# Side-chain recognition between a minibinder and a HIT family hydrolase

The target was a diadenosine tetraphosphate (Ap4A) hydrolase-like protein of the HIT family, from Candidatus Magasanikbacteria. The binder was a 92-residue minibinder. All structures and binding outcomes here were predicted, with no affinity measurements behind them.

Target sequence: MECFVCDRIQQIKEGFNPYFVKEYETGYAVIADFQYYRGTTIFLCKEDKEELFQLEPSFKKKFLEEMSIVAEGVFKAFHPKKLNYELLGNSEAHMHWWLIPRYEDDEEPKLPVWYGNPKERFNEQEKPSETTLAELTATLKETLDELFY

Starting design: MEAVRKSIEILPTIAATVLKTADPEEEAMMREIDDLFREQYGAALEYFKKEYHEGVSPESPELRALVARMKELHGQISARADALFARHAARQ

Backbone model:
């Protein structure tokens, strides 16, 4: 019954989600809870669907387009060498894209995100301070607003 | 949840202010604000869990206490932010 994505969306609607960046027609851009890769952003799907092919065709096209717009904003805001795009959903099936900046000074910059120990990425020490989070959200928001489509 | 939203709206200005300076006192003031917000956000998450998932009434003493705490923490965050901004302005 509990959907983490649904909860995050509801918290955005109630106005108290400090990770919230920007609302799009098909989804919400939020800064990820853990910032092991600085600027990691999630694009939450407004429809509680588990697979892309379950979306209405026009909504699906817009969802993919808006994910790409958010990805461009992440790239411009945080200046990575590369983005990694993930739509996995094994733990939380409600669709959400991970947009992960990869930097030359990463420990293993040529390897996939999940190569290392998940405990290093999902560690409490990788959660940003509240003011750092506010900086990340503001930076991405300003960047996305300039990409106005 | 209005108190939490108001606190969230202050944080970008605080971050921008402190990042412009290498002042240890302003950094310490910012860390105190971080701690207050973390507590406030924790209260908001608890409220959400109890009301949204467990069906506890917003009128219950338990949820009213969480609202009161979130409002008090906003007052403390706002006051400390004002002090930080005043210190920063005096140093310019």
């Amino acid at each position: 019954m509990e959907c983490f994505v649904c909860d995050r969306i509801q918290q955005i609607k109630e106005g108290f989600n400090p990770y919230f960046v920007k609302e799009y027609e098909t989804g919400y851009a939020v800064i990820a809870d853990f910032q092991y890769y600085r600027g990691t952003t999630i694009f939450l799907c407004k429809e509680d669907k588990e697979e892309l092919f379950q979306l209405e065709p026009s909504f699906k096209k817009k969802f993919l387009e808006e994910m790409s717009i958010v990805a461009e904003g992440v790239f411009k805001a945080f200046h990575p060498k590369k983005l990694n795009y993930e739509l996995l959903g094994n733990s939380e099936a409600h669709m959400h894209w991970w947009l992960i900046p990869r930097y030359e000074d990463d420990e293993e910059p040529k390897l996939p995100v999940w190569y290392g120990n998940p405990k290093e990425r999902f560690n409490e020490q990788e959660k940003p301070s509240e003011t750092t989070l506010a900086e990340l959200t503001a930076t991405l928001k300003e960047t996305l607003d300039e990409l106005f489509y | 949840m209005e108190a939490v939203r108001k606190s969230i709206e202050i944080l970008p200005t605080i971050a921008a202010t402190v990042l412009k300076t290498a002042d240890p006192e302003e950094e310490a003031m910012m860390r105190e604000i971080d701690d207050l917000f973390r507590e406030q956000y924790g209260a908001a998450l608890e409220y959400f869990k109890k009301e949204y998932h467990e069906g506890v009434s917003p009128e219950s003493p338990e949820l009213r206490a969480l609202v009161a705490r979130m409002k008090e923490l906003h007052g403390q965050i706002s006051a400390r932010a004002d002090a930080l901004f005043a210190r920063h302005a005096a140093r310019q």

The binder laid its first two helices across two stretches of the target. Binder M1, V4, I8, Y41, A44 and F48 gathered around the target loop carrying F16, P18 and Y19, while F48, Y52 and H53 met the helix bearing D7 and Q10. At the second stretch, target E130 to E135, helix 1 supplied nonpolar contacts, binder D34 hydrogen-bonded to T131, and binder R38 formed a salt bridge with E130.

Each mutant was built on the best design so far, called the working design, and compared with it.

## 1. Y41R

Binder Y41, in helix 2, rested against target F16, P18 and Y19. With arginine there, computed binding fell sharply. The mutant had no reliable placement on the target, so in this background the ring's packing may have been hard to spare.

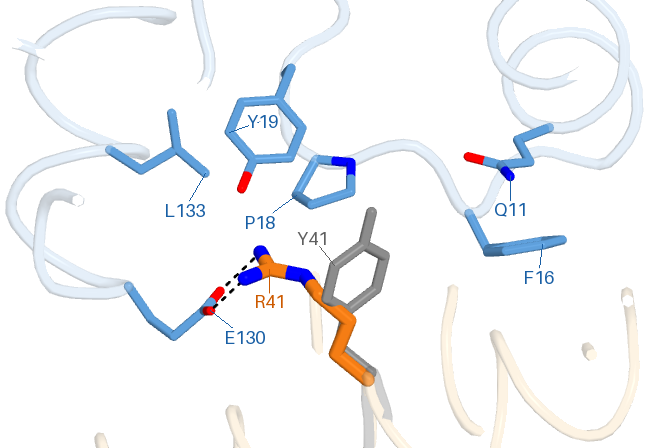
Y41R near target F16, P18, Y19 and E130, with the old side chain gray, the new one orange and target residues blue. Dashes in these pictures mark polar contacts in a single prediction; only those that persist from model to model count as bonds in the text.

## 2. D34E and Y41H

Binder D34 hydrogen-bonded to target T131, including its backbone, and Y41 covered the F16 loop. The predicted effect of changing both was strongly negative. No convincing complex emerged. A longer acid might misplace the hydrogen bonds and a smaller ring cover less surface, but neither edit was tested alone.

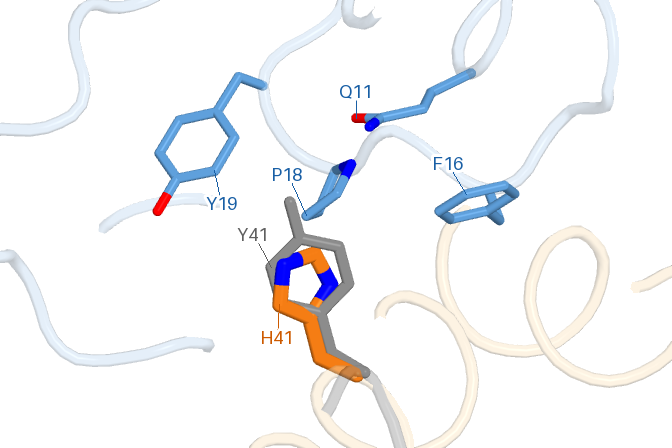
Y41H beside target Q11, F16, P18 and Y19.

## 3. A3H

Binder A3, early in helix 1, had no lasting contact with the target. The histidine mutant was a far poorer predicted binder. Its position on the target was uncertain, and the contacts offered no explanation.

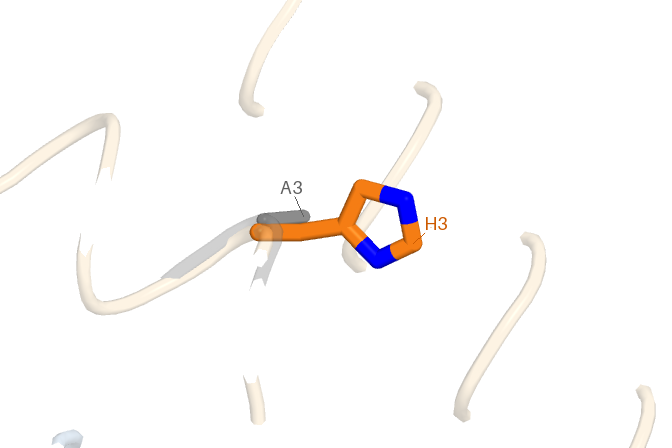
A3H, with no target residue close enough to draw.

## 4. I14L and Y41G

Binder I14 lay against target T131, and Y41 against F16, P18 and Y19. Together, the edits were expected to hurt greatly. No dependable binding arrangement was found. Glycine removes the whole side chain and tends to destabilize helices, a plausible cause, although I14L may have contributed.

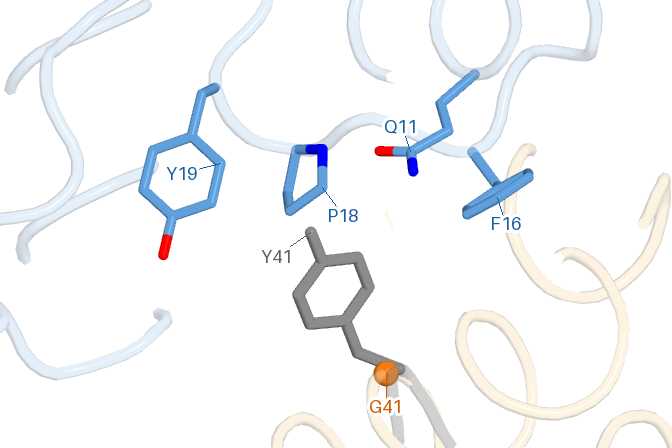
Y41G beside target F16, P18 and Y19.

## 5. R5Y and F37I

Binder R5 only grazed target G15, whereas F37 bridged target P18 and E130. This mutant was predicted to bind much more weakly. It lacked a well-defined pose. Losing the ring between the two target stretches could have been responsible, but the edits' effects were not separated.

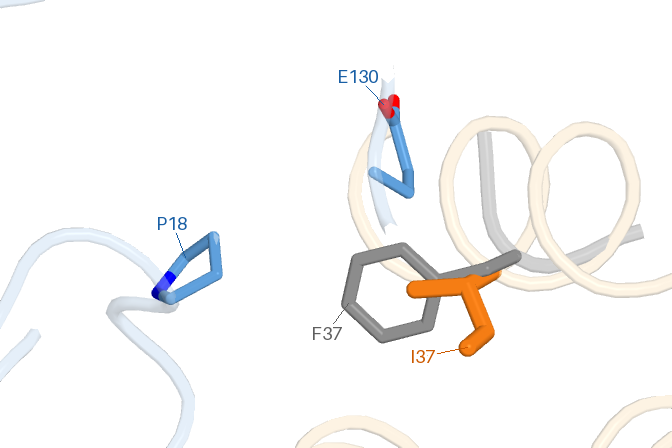
F37I near target P18 and E130.

## 6. Y41D

Aspartate replaced binder Y41, the ring lying on target F16, P18 and Y19. Computed binding dropped steeply, and the complex could not be modelled with confidence. A short carboxylate probably covered this largely nonpolar patch poorly and may also have been repelled by target E130.

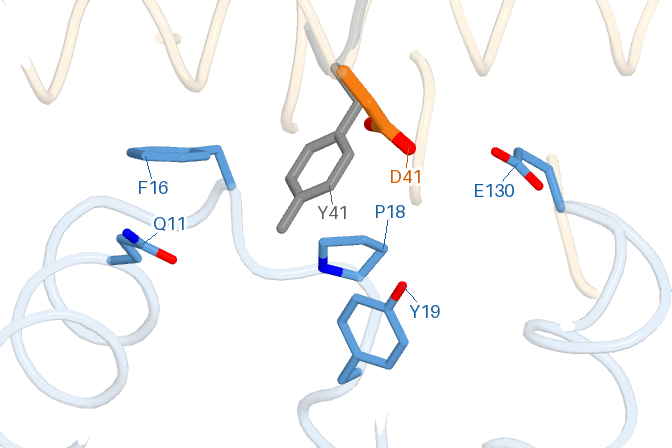
Y41D with target F16, P18, Y19 and E130.

## 7. I14L

This time binder I14, which touched target T131, was changed alone. The predicted effect was negative. Leucine scarcely reached T131, and despite new contacts from binder R5 and A15, helix 1 lost its packing of I8 on target P18, P12 on A134 and A15 on T131. The different branching seemed to reseat the helix.

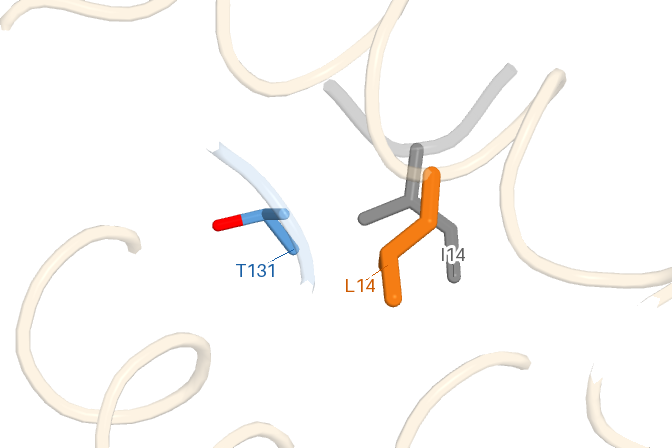
I14L next to target T131.

## 8. F37L

Binder F37, spanning target P18 and E130, became leucine. The result was a much poorer predicted binder, with no trustworthy pose. Together with mutant 5, this suggested that a smaller aliphatic group could not replace the broad aromatic face.

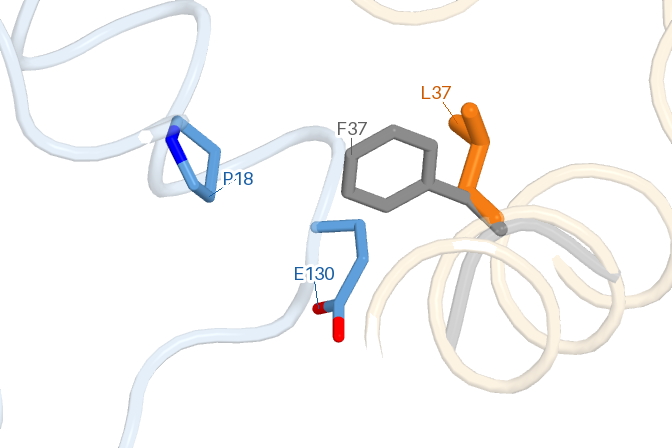
F37L near target P18 and E130.

## 9. Y52R

Binder Y52, in helix 2, leaned on target Q10. Computed binding went up with arginine, and this mutant became the working design. R52 kept the Q10 contact and added a salt bridge to target D7. Its long chain probably preserved the packing while bringing positive charge to an acidic surface.

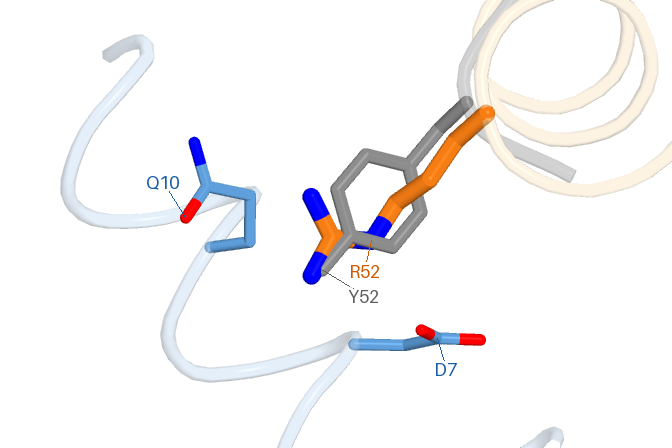
Y52R with target D7 and Q10.

## 10. M1Y

Binder M1, in the N-terminal loop, touched target F16. Tyrosine there was expected to hurt. It reached both F16 and target E14, but binder D34 lost its packing on target T131. The added local contact may have come at the cost of fit elsewhere.

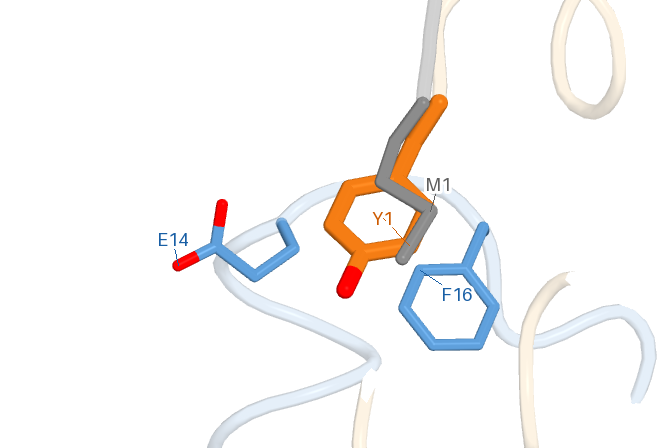
M1Y beside target E14 and F16.

## 11. I8V

Binder I8, in helix 1, sat against target F16 and P18. The valine mutant was predicted to bind more weakly. V8 held no persistent target contact, apparently because it was too short to reach the loop.

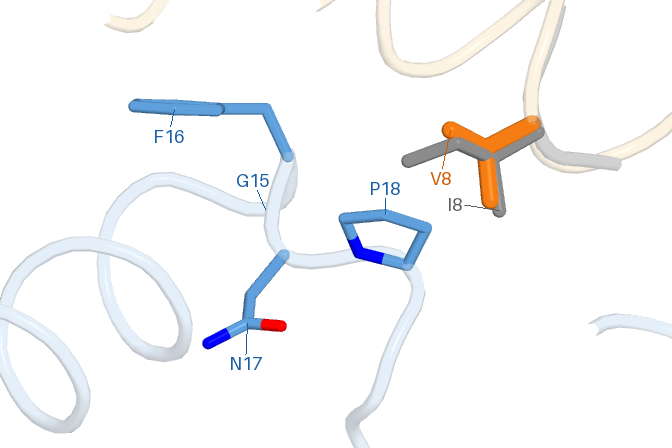
I8V facing target F16 and P18.

## 12. A15R

Binder A15 fitted against target T131. When it became arginine, computed binding went down. R15 lay on target E135 without forming a salt bridge. Binder L11 gained target A134, but I8 and F37 left target P18, and binder R38 lost its salt bridge to E130. The bulk probably shifted the interface.

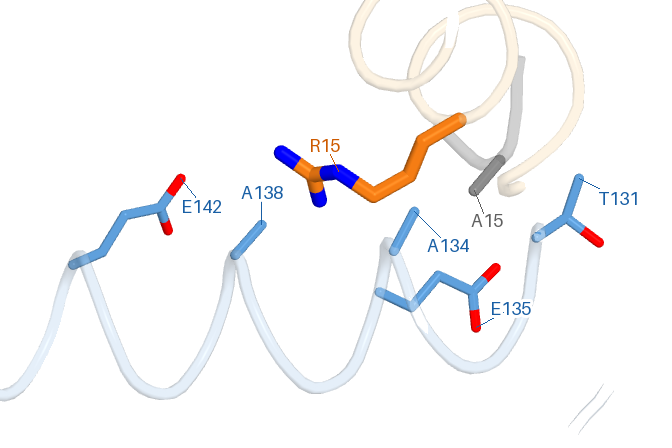
A15R near target T131, A134 and E135.

## 13. A15G and L45M

Binder A15 touched target T131, while L45, in helix 2, just brushed target Q11 and F16. The double mutant was a poorer predicted binder. M45 settled against Q11, but G15 only skimmed target E135, and the bridge from binder R38 to E130 disappeared. Losing alanine's methyl group may have mattered, though neither edit was isolated.

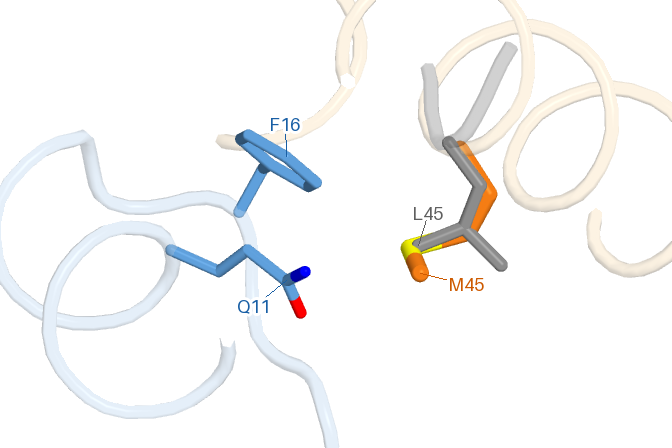
L45M beside target Q11 and F16.

## 14. F48M

Binder F48 nestled among target D7, Q10, Q11, E14 and F16. Methionine had a negative predicted effect. It retained only D7 and Q11. Binder Y41 gained a hydrogen bond to Q11, but D34 loosened its hold on target T131 and R38 lost its bridge to E130. A narrow, flexible chain seemed unable to fill the ring's place.

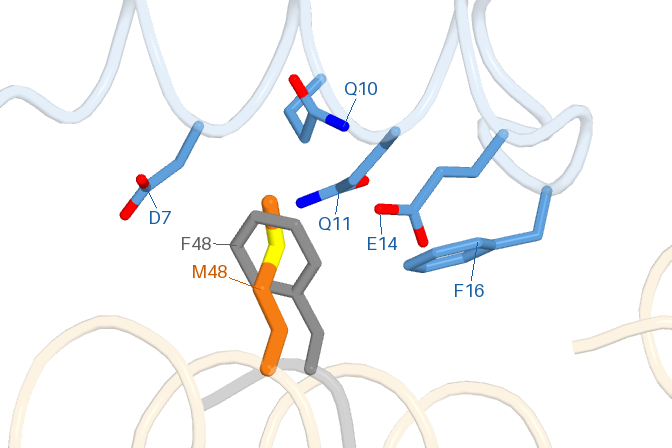
F48M among target D7, Q10, Q11, E14 and F16.

## 15. I8M

Binder I8, on target F16 and P18, was changed to methionine. The mutant was predicted to bind more tightly and became the working design. M8 kept both partners, while binder A15 moved from target T131 to E135, and M30 and D34 stopped packing on T131. Methionine may have offered the reach valine lacked, with more flexibility than isoleucine, but the contacts alone did not explain the gain.

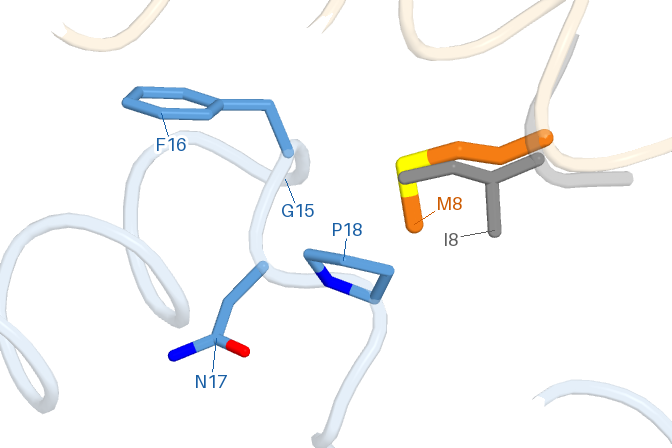
I8M facing target F16 and P18.

## 16. P12A and Y41R

Binder P12, within helix 1, contacted target A134, and Y41 still covered F16, P18 and Y19. The pair had a positive predicted effect and was carried forward. R41 gave up F16 but lay on P18 and Y19, hydrogen-bonded to Y19 and formed a salt bridge with target E130. A12 hardly touched A134, which binder A15 took up, and binder L11 left E130.

Y41R alone had been strongly disfavored in mutant 1, so its value apparently depended on context. Removing proline may have relaxed helix 1, but M8 and R52 were also now present, and no single edit could be credited.

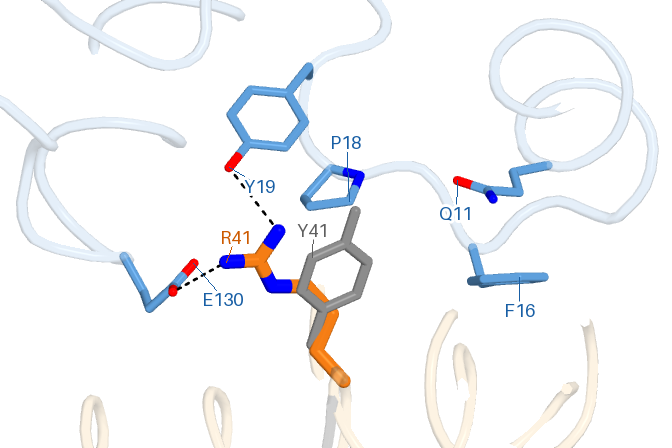
Y41R with target F16, P18, Y19 and E130.

## 17. L45R

Binder L45 made only glancing contact with target Q11 and F16. Arginine was expected to hurt badly. R45 found no stable partner. Despite some new contacts around target E130 and T131, binder D34 lost its hydrogen bond to the T131 backbone and F48 lost target E14. An unpaired charge beside the nonpolar cluster may have disturbed the fit.

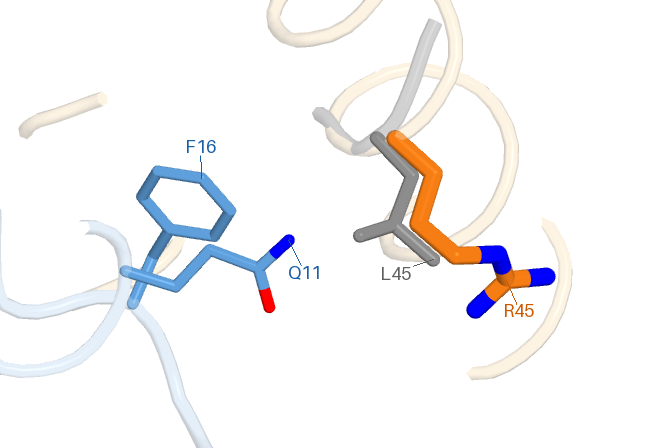
L45R beside target Q11 and F16.

## What the target favors

The best design was mutant 16, carrying I8M, P12A, Y41R and Y52R. It was a far better predicted binder than the start, with a confidently modelled interface.

Final design: MEAVRKSMEILATIAATVLKTADPEEEAMMREIDDLFREQRGAALEYFKKERHEGVSPESPELRALVARMKELHGQISARADALFARHAARQ

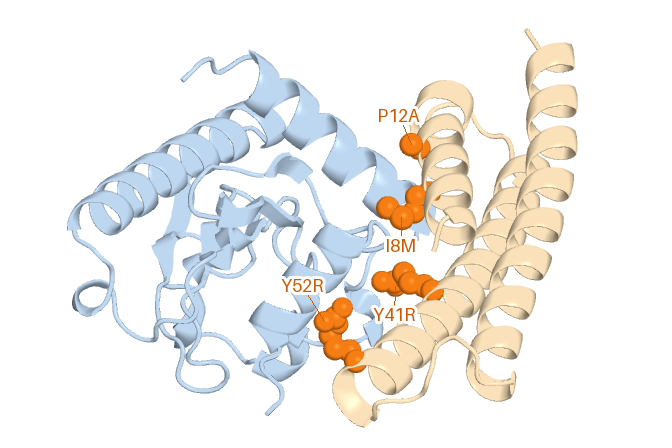
The final complex, with the target pale blue, the binder pale orange and side chains differing from the start as orange spheres.

The predictions favored nonpolar cover for target F16 and P18, with aromatic rings at binder positions 37 and 48 and a long hydrophobic chain at 8, supported by M1, V4 and A44. Against the target's T131 helix, they preferred isoleucine at binder position 14 and alanine at 15, with D34 hydrogen-bonding to the T131 backbone.

Positive charge was favored where it could reach a target acid. Binder R38 and R41 paired with E130, and K20 with E135. Binder R52 paired with D7 when introduced, although in the final model it kept only Q10, with binder H53 hydrogen-bonding to D7.

The predictions argued against shortening binder position 8, removing the ring at 37 or 48, placing arginine at 15 or 45, and introducing tyrosine at 1 or histidine at 3. At 41 they disfavored aspartate and accepted arginine only alongside the other retained edits.